The target was a bacterial metallopeptidase family protein.

Target sequence: MAATDFDQLVKRALKRIPAEFREIMQRENIAVVVLDWPDPQLVEEVLGDKTDLLYGLFTGIPLPDRQTQDMELPNIIHLFRGPLEQDFPAPGELEREVAITLFHEIGHFMGMDEETLEKRGYG

Starting nanobody, numbered sequentially along its chain: QVQLVESGGGMVQPGGSLRLSCAASGFTFSILQMSWVRRAPGKGPEWVSTIFLLSNITSYADSVKGRFTISRDNAKNTLYLQMNSLKPEDTALYYCTAISLVRSGGKVTQRLYWGQGTQVTVSS

The predicted pose of the binder on its target:
Amino acid sequence: MAATDFDQLVKRALKRIPAEFREIMQRENIAVVVLDWPDPQLVEEVLGDKTDLLYGLFTGIPLPDRQTQDMELPNIIHLFRGPLEQDFPAPGELEREVAITLFHEIGHFMGMDEETLEKRGYG
Amino acid sequence: QVQLVESGGGMVQPGGSLRLSCAASGFTFSILQMSWVRRAPGKGPEWVSTIFLLSNITSYADSVKGRFTISRDNAKNTLYLQMNSLKPEDTALYYCTAISLVRSGGKVTQRLYWGQGTQVTVSS
Repeated sequence: MAATDFDQLVKRALKRIPAEFREIMQRENIAVVVLDWPDPQLVEEVLGDKTDLLYGLFTGIPLPDRQTQDMELPNIIHLFRGPLEQDFPAPGELEREVAITLFHEIGHFMGMDEETLEKRGYG
Repeated sequence: QVQLVESGGGMVQPGGSLRLSCAASGFTFSILQMSWVRRAPGKGPEWVSTIFLLSNITSYADSVKGRFTISRDNAKNTLYLQMNSLKPEDTALYYCTAISLVRSGGKVTQRLYWGQGTQVTVSS
């Protein structure tokens, strides 16, 4: 899929997440950045195995960990197009999985653990 | 064991240029998200610029866009800030920061690290 087409898919996927989380993204200036593939060392640090597929990653200071004197660093959700397209090549399936990935990373910003994210169907 | 050390600050006239450096040690440098943050006299910290996990994706505060360029050299574990067309309002203590991933007990968290800062003074 061309990069421009994937960007449009991401915009559609954003509309599939709950409105309250979209409002948080706007209020907290959370940007979504699309990359082709993660650095293998990054995959190792996040997943413990550099051969695993990493779909997304939040970077920044999660909302519960902020302190009053902390400055506002950029909050970024990275999406990795290569892994996503490799595992979800079918039309529509990719859009749904991008939405799941986006919501999962927004959950991390909000301080949700993996168990809470799975209960909400976004694990 | 981990350390960020800034250098390159100094006094410069308005319209001048400086290049700041930040040497990082004890990190896996290529996967750091790194930023420049400044603190002007009597003010709180102000974000200046961020370079994300890949070196070709950058972001800037509006007040510095077009004048400042963030970059990094992964082979030298060094972050840079090229500051051109400097103004008196750019006078500040400039800090290098890094967000690092920390894996412990199967969980991954993010830790924010700060350097000591390097002073930039822009005056006639």

All structures were computed rather than measured, so every effect on binding is a prediction.

## Step 1: F52H and L54I

With F52H and L54I in CDR2, the binder ranked higher than the start. Leu54 had made no steady contact, whereas Ile54 lay against the target's Leu42 and His78, plausible partners for a branched hydrocarbon. His52 kept the old phenylalanine's contact with target Ile76 but lost Pro74. The contacts pointed to Ile54 as the useful change, though it was not tested alone. This variant became the parent, the base for further changes.

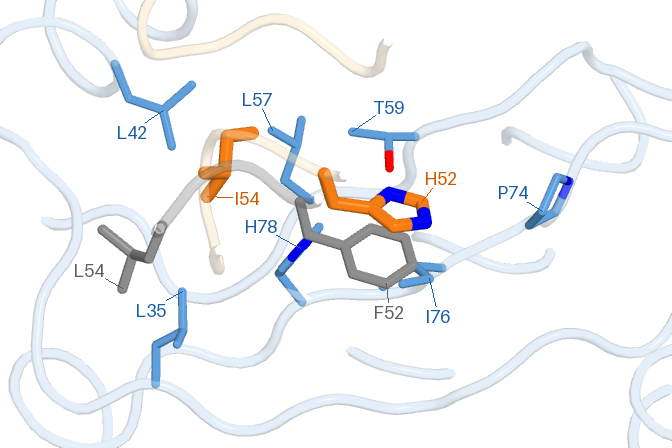
L54I and F52H near target Leu42, Pro74, Ile76 and His78, with old side chains gray, new ones orange and target residues blue. Only one of the repeated predictions is pictured each time, with dashes for its possible hydrogen bonds; some don't hold up in repeat predictions, and the text doesn't count them.

## Step 2: Q33R

Q33R in CDR1 was predicted to tighten binding. Gln33 had formed a hydrogen bond to the backbone of target Pro74. Arg33 instead rested against the target's Thr59 and Leu73 and hydrogen-bonded to Asn75, a pattern suited to a long aliphatic stem with a polar tip. Nearby, binder Ser30 replaced Thr28 in bonding to target Glu45. The change was carried forward.

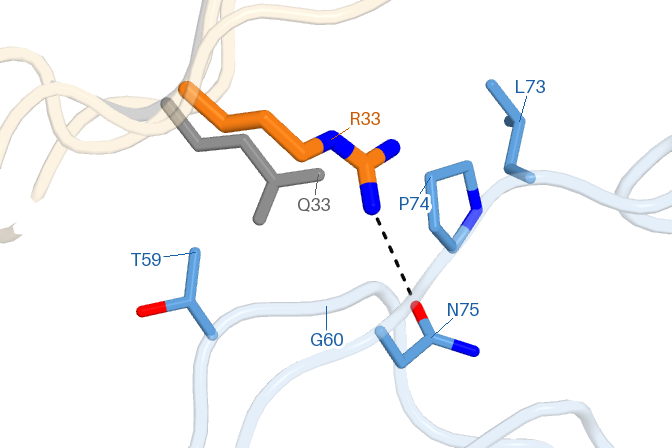
Q33R beside target Thr59, Leu73, Pro74 and Asn75.

## Step 3: H52F and N56G

The calculation favored H52F with N56G. His52 had touched only Ile76 of the target, while the restored phenylalanine also reached Thr59, Pro74, Asn75 and His78. The larger, less polar ring probably covered this patch better. Binder position 56 made no steady contact before or after, although glycine might have eased the loop's turn. Both changes entered the parent.

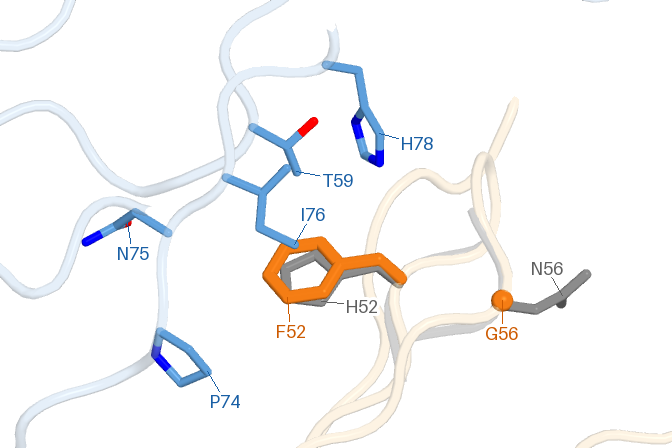
H52F and N56G with target Thr59, Pro74, Asn75, Ile76 and His78.

## Step 4: F29G and F52H

Combining F29G with F52H was expected to hurt. Gly29 only grazed target Glu45, against which Phe29 had rested, and histidine again reduced the partners of position 52 to target Ile76. Either loss of aromatic surface could have contributed. The parent was kept.

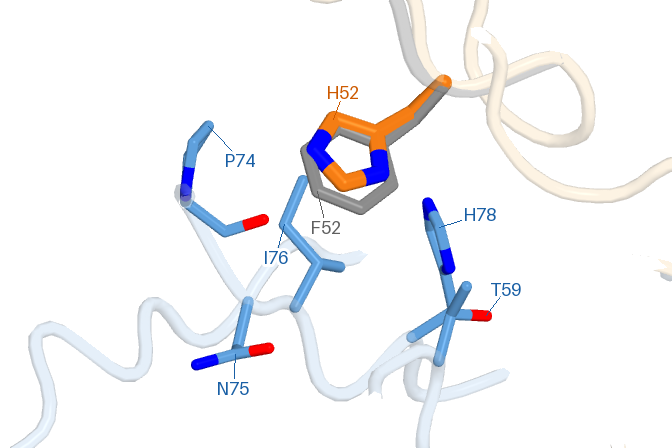
F52H beside target Thr59, Pro74, Ile76 and His78.

## Step 5: R33F and V108Y

The variant carrying R33F and V108Y ranked lower and was set aside. Phe33 met the target's Thr59 and Gly60 but gave up what arginine supplied in this parent: contact with Leu73 and a hydrogen bond to the Pro74 backbone. In CDR3, Tyr108 lay against target Val46 and Leu57, where valine had only brushed Glu45 and Val46. The added packing may not have repaid the lost bond.

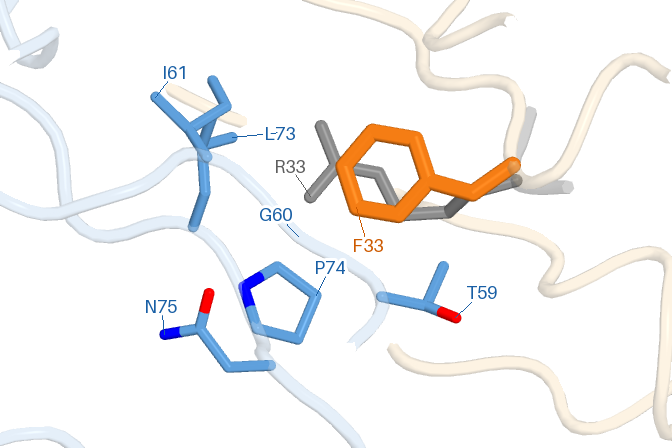
R33F among target Thr59, Gly60, Leu73 and Pro74.

## Step 6: F52Y

F52Y alone was computed to be unfavorable. Tyr52 retained contact with the target's Thr59, Ile76 and His78 and hydrogen-bonded to the Pro74 backbone. However, binder Arg33 lost its own bond to that backbone, and binder Thr50 no longer touched the proline. The hydroxyl seemed to displace existing interactions, and the parent kept Phe52.

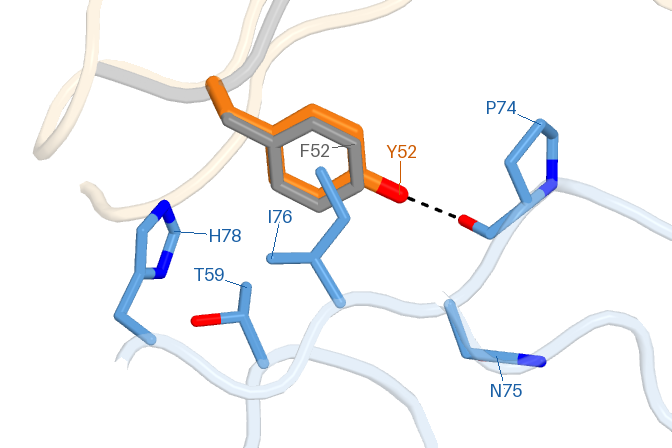
F52Y with target Thr59, Pro74, Ile76 and His78.

## Step 7: F29G and R33Q

F29G with R33Q ranked about level with the parent, which was retained. Gly29 lost most contact with target Glu45, and Gln33 touched target Thr59 in place of Leu73 and Pro74. New contacts from binder Trp47 to target Met71 and binder Leu112 to target Leu73 may have compensated. The advantage of arginine in step 2 therefore appeared to depend on its surroundings.

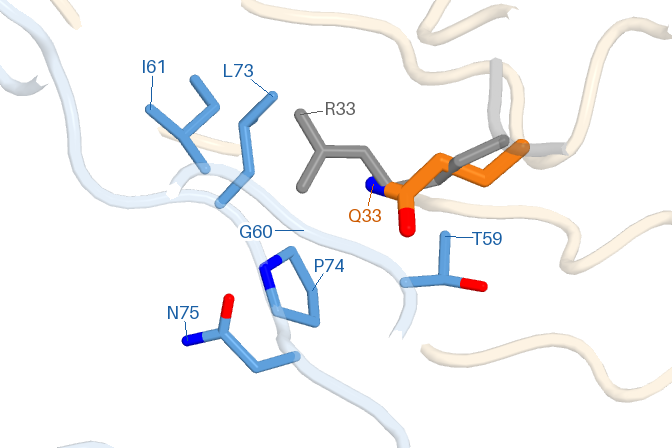
R33Q near target Thr59, Leu73 and Pro74.

## Step 8: I54L and K107R

I54L and K107R made little predicted difference and were not adopted. Leu54 held the target's Leu42 and His78 but lost Phe80, while binder position 107 had no steady partner as either residue. Leucine, disengaged in the starting design, here seemed an adequate hydrophobic substitute.

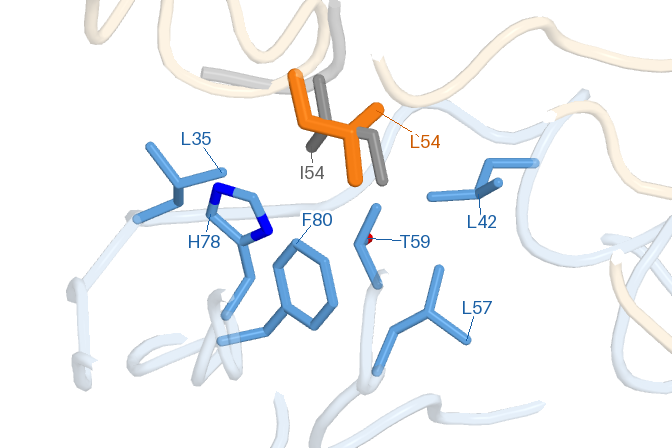
I54L beside target Leu42, His78 and Phe80.

## Step 9: T28H and V108K

The pair T28H and V108K was disfavored by the calculation and dropped. His28 lost threonine's faint contact with target Glu45. Lys108 exchanged valine's light touch on the target helix for a hydrogen bond to the Val46 backbone. The contacts did not clearly explain the decline.

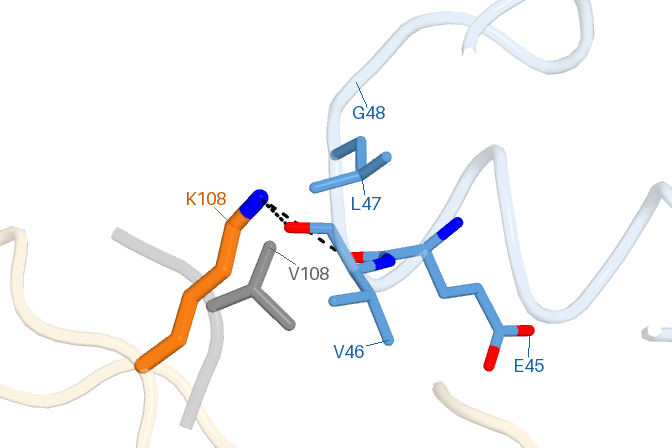
V108K near target Glu45, Val46, Leu47 and Gly48.

## Step 10: I57D and R103E

With I57D and R103E, the binder ranked far lower and could not be placed reliably on the target. In the parent, which was kept, Ile57 covered the target's Val33 and Ile76, and Arg103 grazed target Glu45. Aspartate would put a charge against hydrocarbon, and glutamate would bring like charges together. Either could have been responsible.

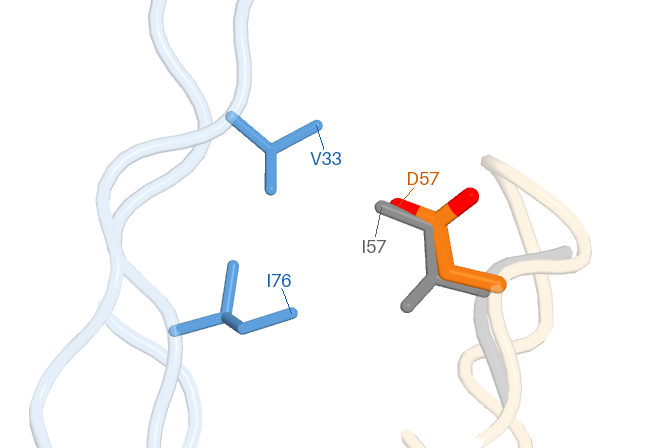
I57D laid onto the parent's pose beside target Val33 and Ile76.

## Step 11: I54T and S59L

The I54T and S59L variant was predicted to bind more weakly. Thr54 hydrogen-bonded to target His78 but surrendered isoleucine's packing against Leu42, His78 and Phe80. Leu59 settled against target Pro74, which serine had scarcely reached. A small polar residue was probably a poor exchange at position 54, and neither change was kept.

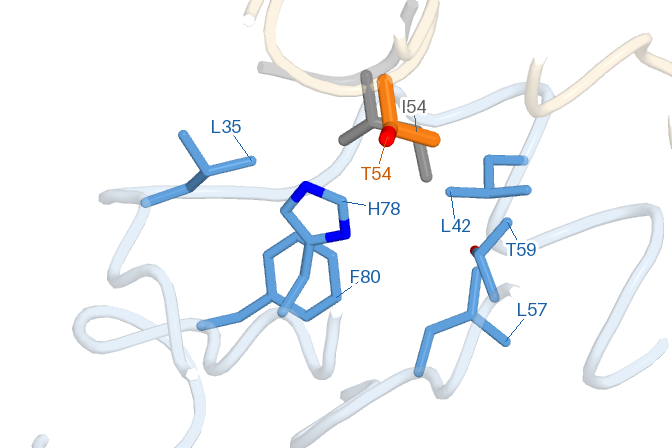
I54T among target Leu42, His78 and Phe80.

## Step 12: I54M and S55W

I54M with S55W was strongly disfavored by the calculation. Ser55 had touched target Leu35 and hydrogen-bonded to His78. Trp55 lost that bond and spread across the target's Leu35, Leu42, His78 and Phe80, while Met54 left the last two and lay against Asp39 and Leu42. The bulky indole may have crowded its neighbor out. The parent stood.

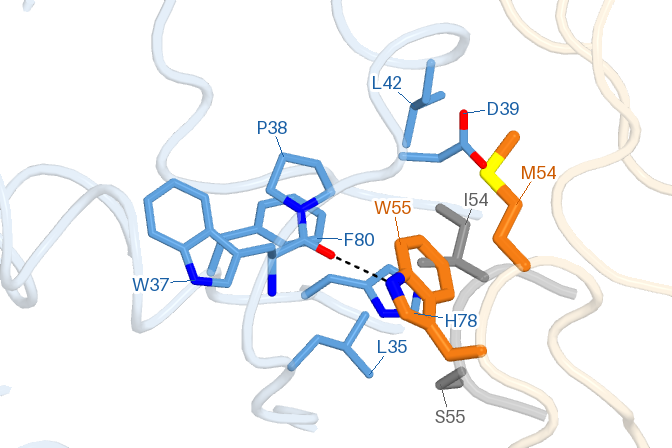
S55W and I54M with target Leu35, Asp39, Leu42, His78 and Phe80.

## Step 13: F29H and F52Y

Together, F29H and F52Y ranked lower and were discarded. His29 preserved the contact with target Glu45. Tyr52 again bonded to the backbone of target Pro74 and lost Asn75. Since F52Y alone had been unfavorable, tyrosine was the likelier cause.

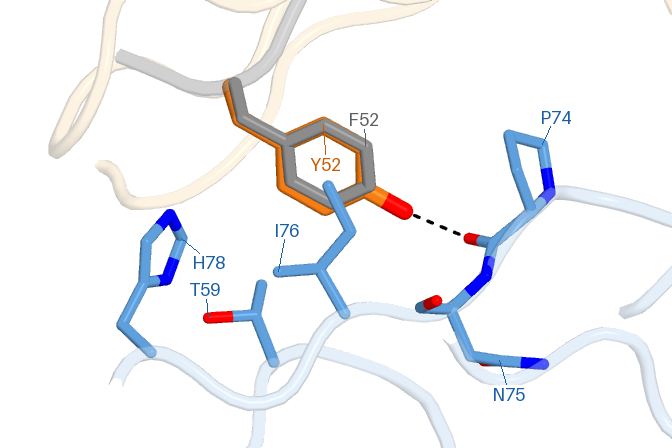
F52Y near target Pro74, Asn75, Ile76 and His78.

## Step 14: L32E

L32E in CDR1 was expected to hurt greatly. Leu32 had rested on target Thr59, whereas glutamate only skimmed Leu42, Leu57 and Thr59. A carboxylate in these largely nonpolar surroundings would probably shed water without gaining a partner. New hydrogen bonds from binder Ser30 and Arg103 to the target helix did not offset the loss, and Leu32 stayed.

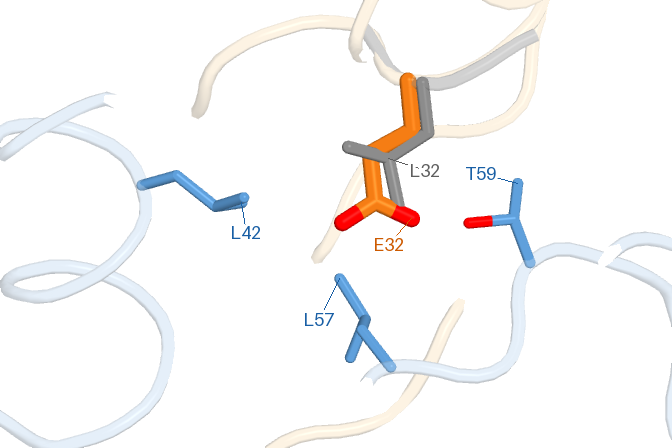
L32E beside target Leu42, Leu57 and Thr59.

## Step 15: F29G and S30T

F29G with S30T was computed to be roughly neutral, leaving the parent in place. Thr30 preserved serine's backbone and side-chain hydrogen bonds to target Glu45, while Gly29 largely withdrew from that residue. As in step 7, the Phe29 ring seemed dispensable, which suggested that F52H had driven the decline in step 4.

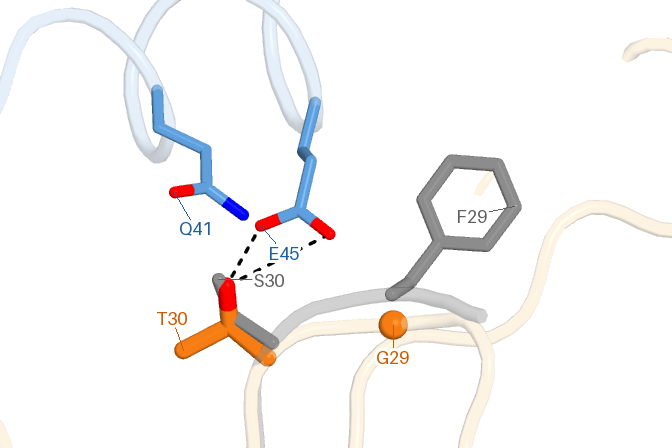
S30T and F29G beside target Gln41 and Glu45.

## Step 16: S30M

S30M left the ranking essentially unchanged and was not carried forward. Met30 lost the hydroxyl's bond to target Glu45 but kept the one from its own backbone, and lay along the target's Gln41, Leu42 and Glu45. Packing against the helix apparently made up for the polar contact.

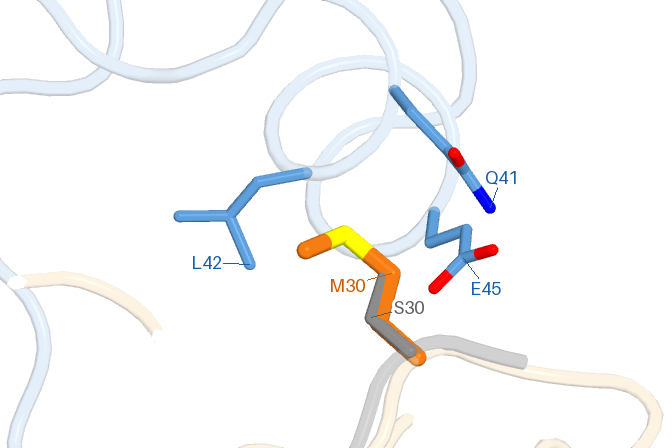
S30M with target Gln41, Leu42 and Glu45.

## Step 17: S59L

S59L alone was predicted neither to help nor to hurt, and was not adopted. Leucine made fuller contact with target Pro74 than serine had, while binder Leu101 lost touch with target Glu45. This result pointed to I54T as the liability in step 11.

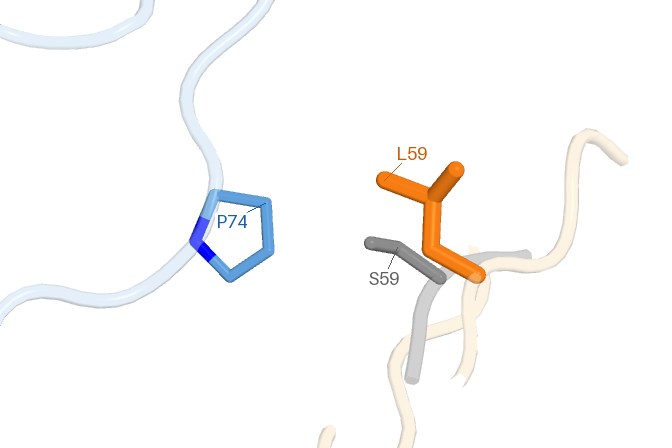
S59L beside target Pro74.

## What the predictions favored

The best design was the parent formed in step 3. It differed from the start by Q33R, L54I and N56G, and ranked far higher.

Final sequence: QVQLVESGGGMVQPGGSLRLSCAASGFTFSILRMSWVRRAPGKGPEWVSTIFLISGITSYADSVKGRFTISRDNAKNTLYLQMNSLKPEDTALYYCTAISLVRSGGKVTQRLYWGQGTQVTVSS

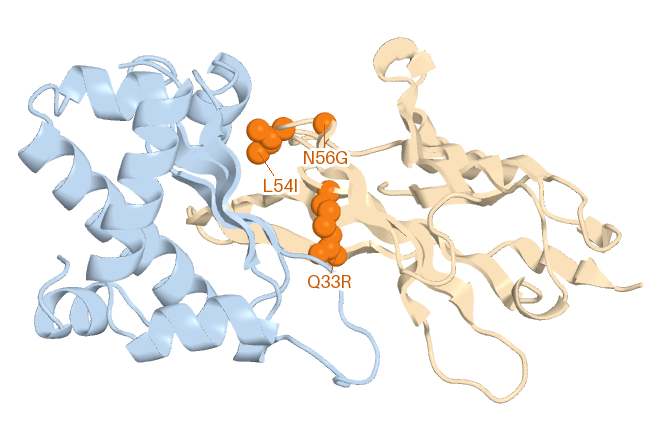
The final complex, with the target pale blue, the binder pale orange and side chains that differ from the start as orange spheres.

The predictions favored a largely hydrophobic CDR2 against the target's strands and adjoining residues. Binder position 52 did best as phenylalanine, covering target Thr59, Pro74, Asn75, Ile76 and His78. Position 54 suited isoleucine or leucine against target Leu42 and His78, alongside a small Ser55 and a nonpolar Ile57 over target Val33 and Ile76.

In CDR1, the calculation preferred nonpolar Leu32 at target Thr59 and a hydrogen-bonding side chain at position 33, where arginine's lead over glutamine depended on context. Positions 29 and 30 were more tolerant, as was 59 in CDR2. Framework residues Val37, Pro45 and Trp47 met the target loop from Met71 to Pro74, and binder Gln110 bonded to the backbone of target Phe58 and Gly60, but none of these was varied.

The predictions argued against histidine or tyrosine at binder position 52 and threonine at 54. The largest penalties came with glutamate at 32, the paired acids at 57 and 103, and tryptophan at 55 alongside methionine at 54. An added hydrogen bond was not enough to rescue variants that disturbed the nonpolar packing.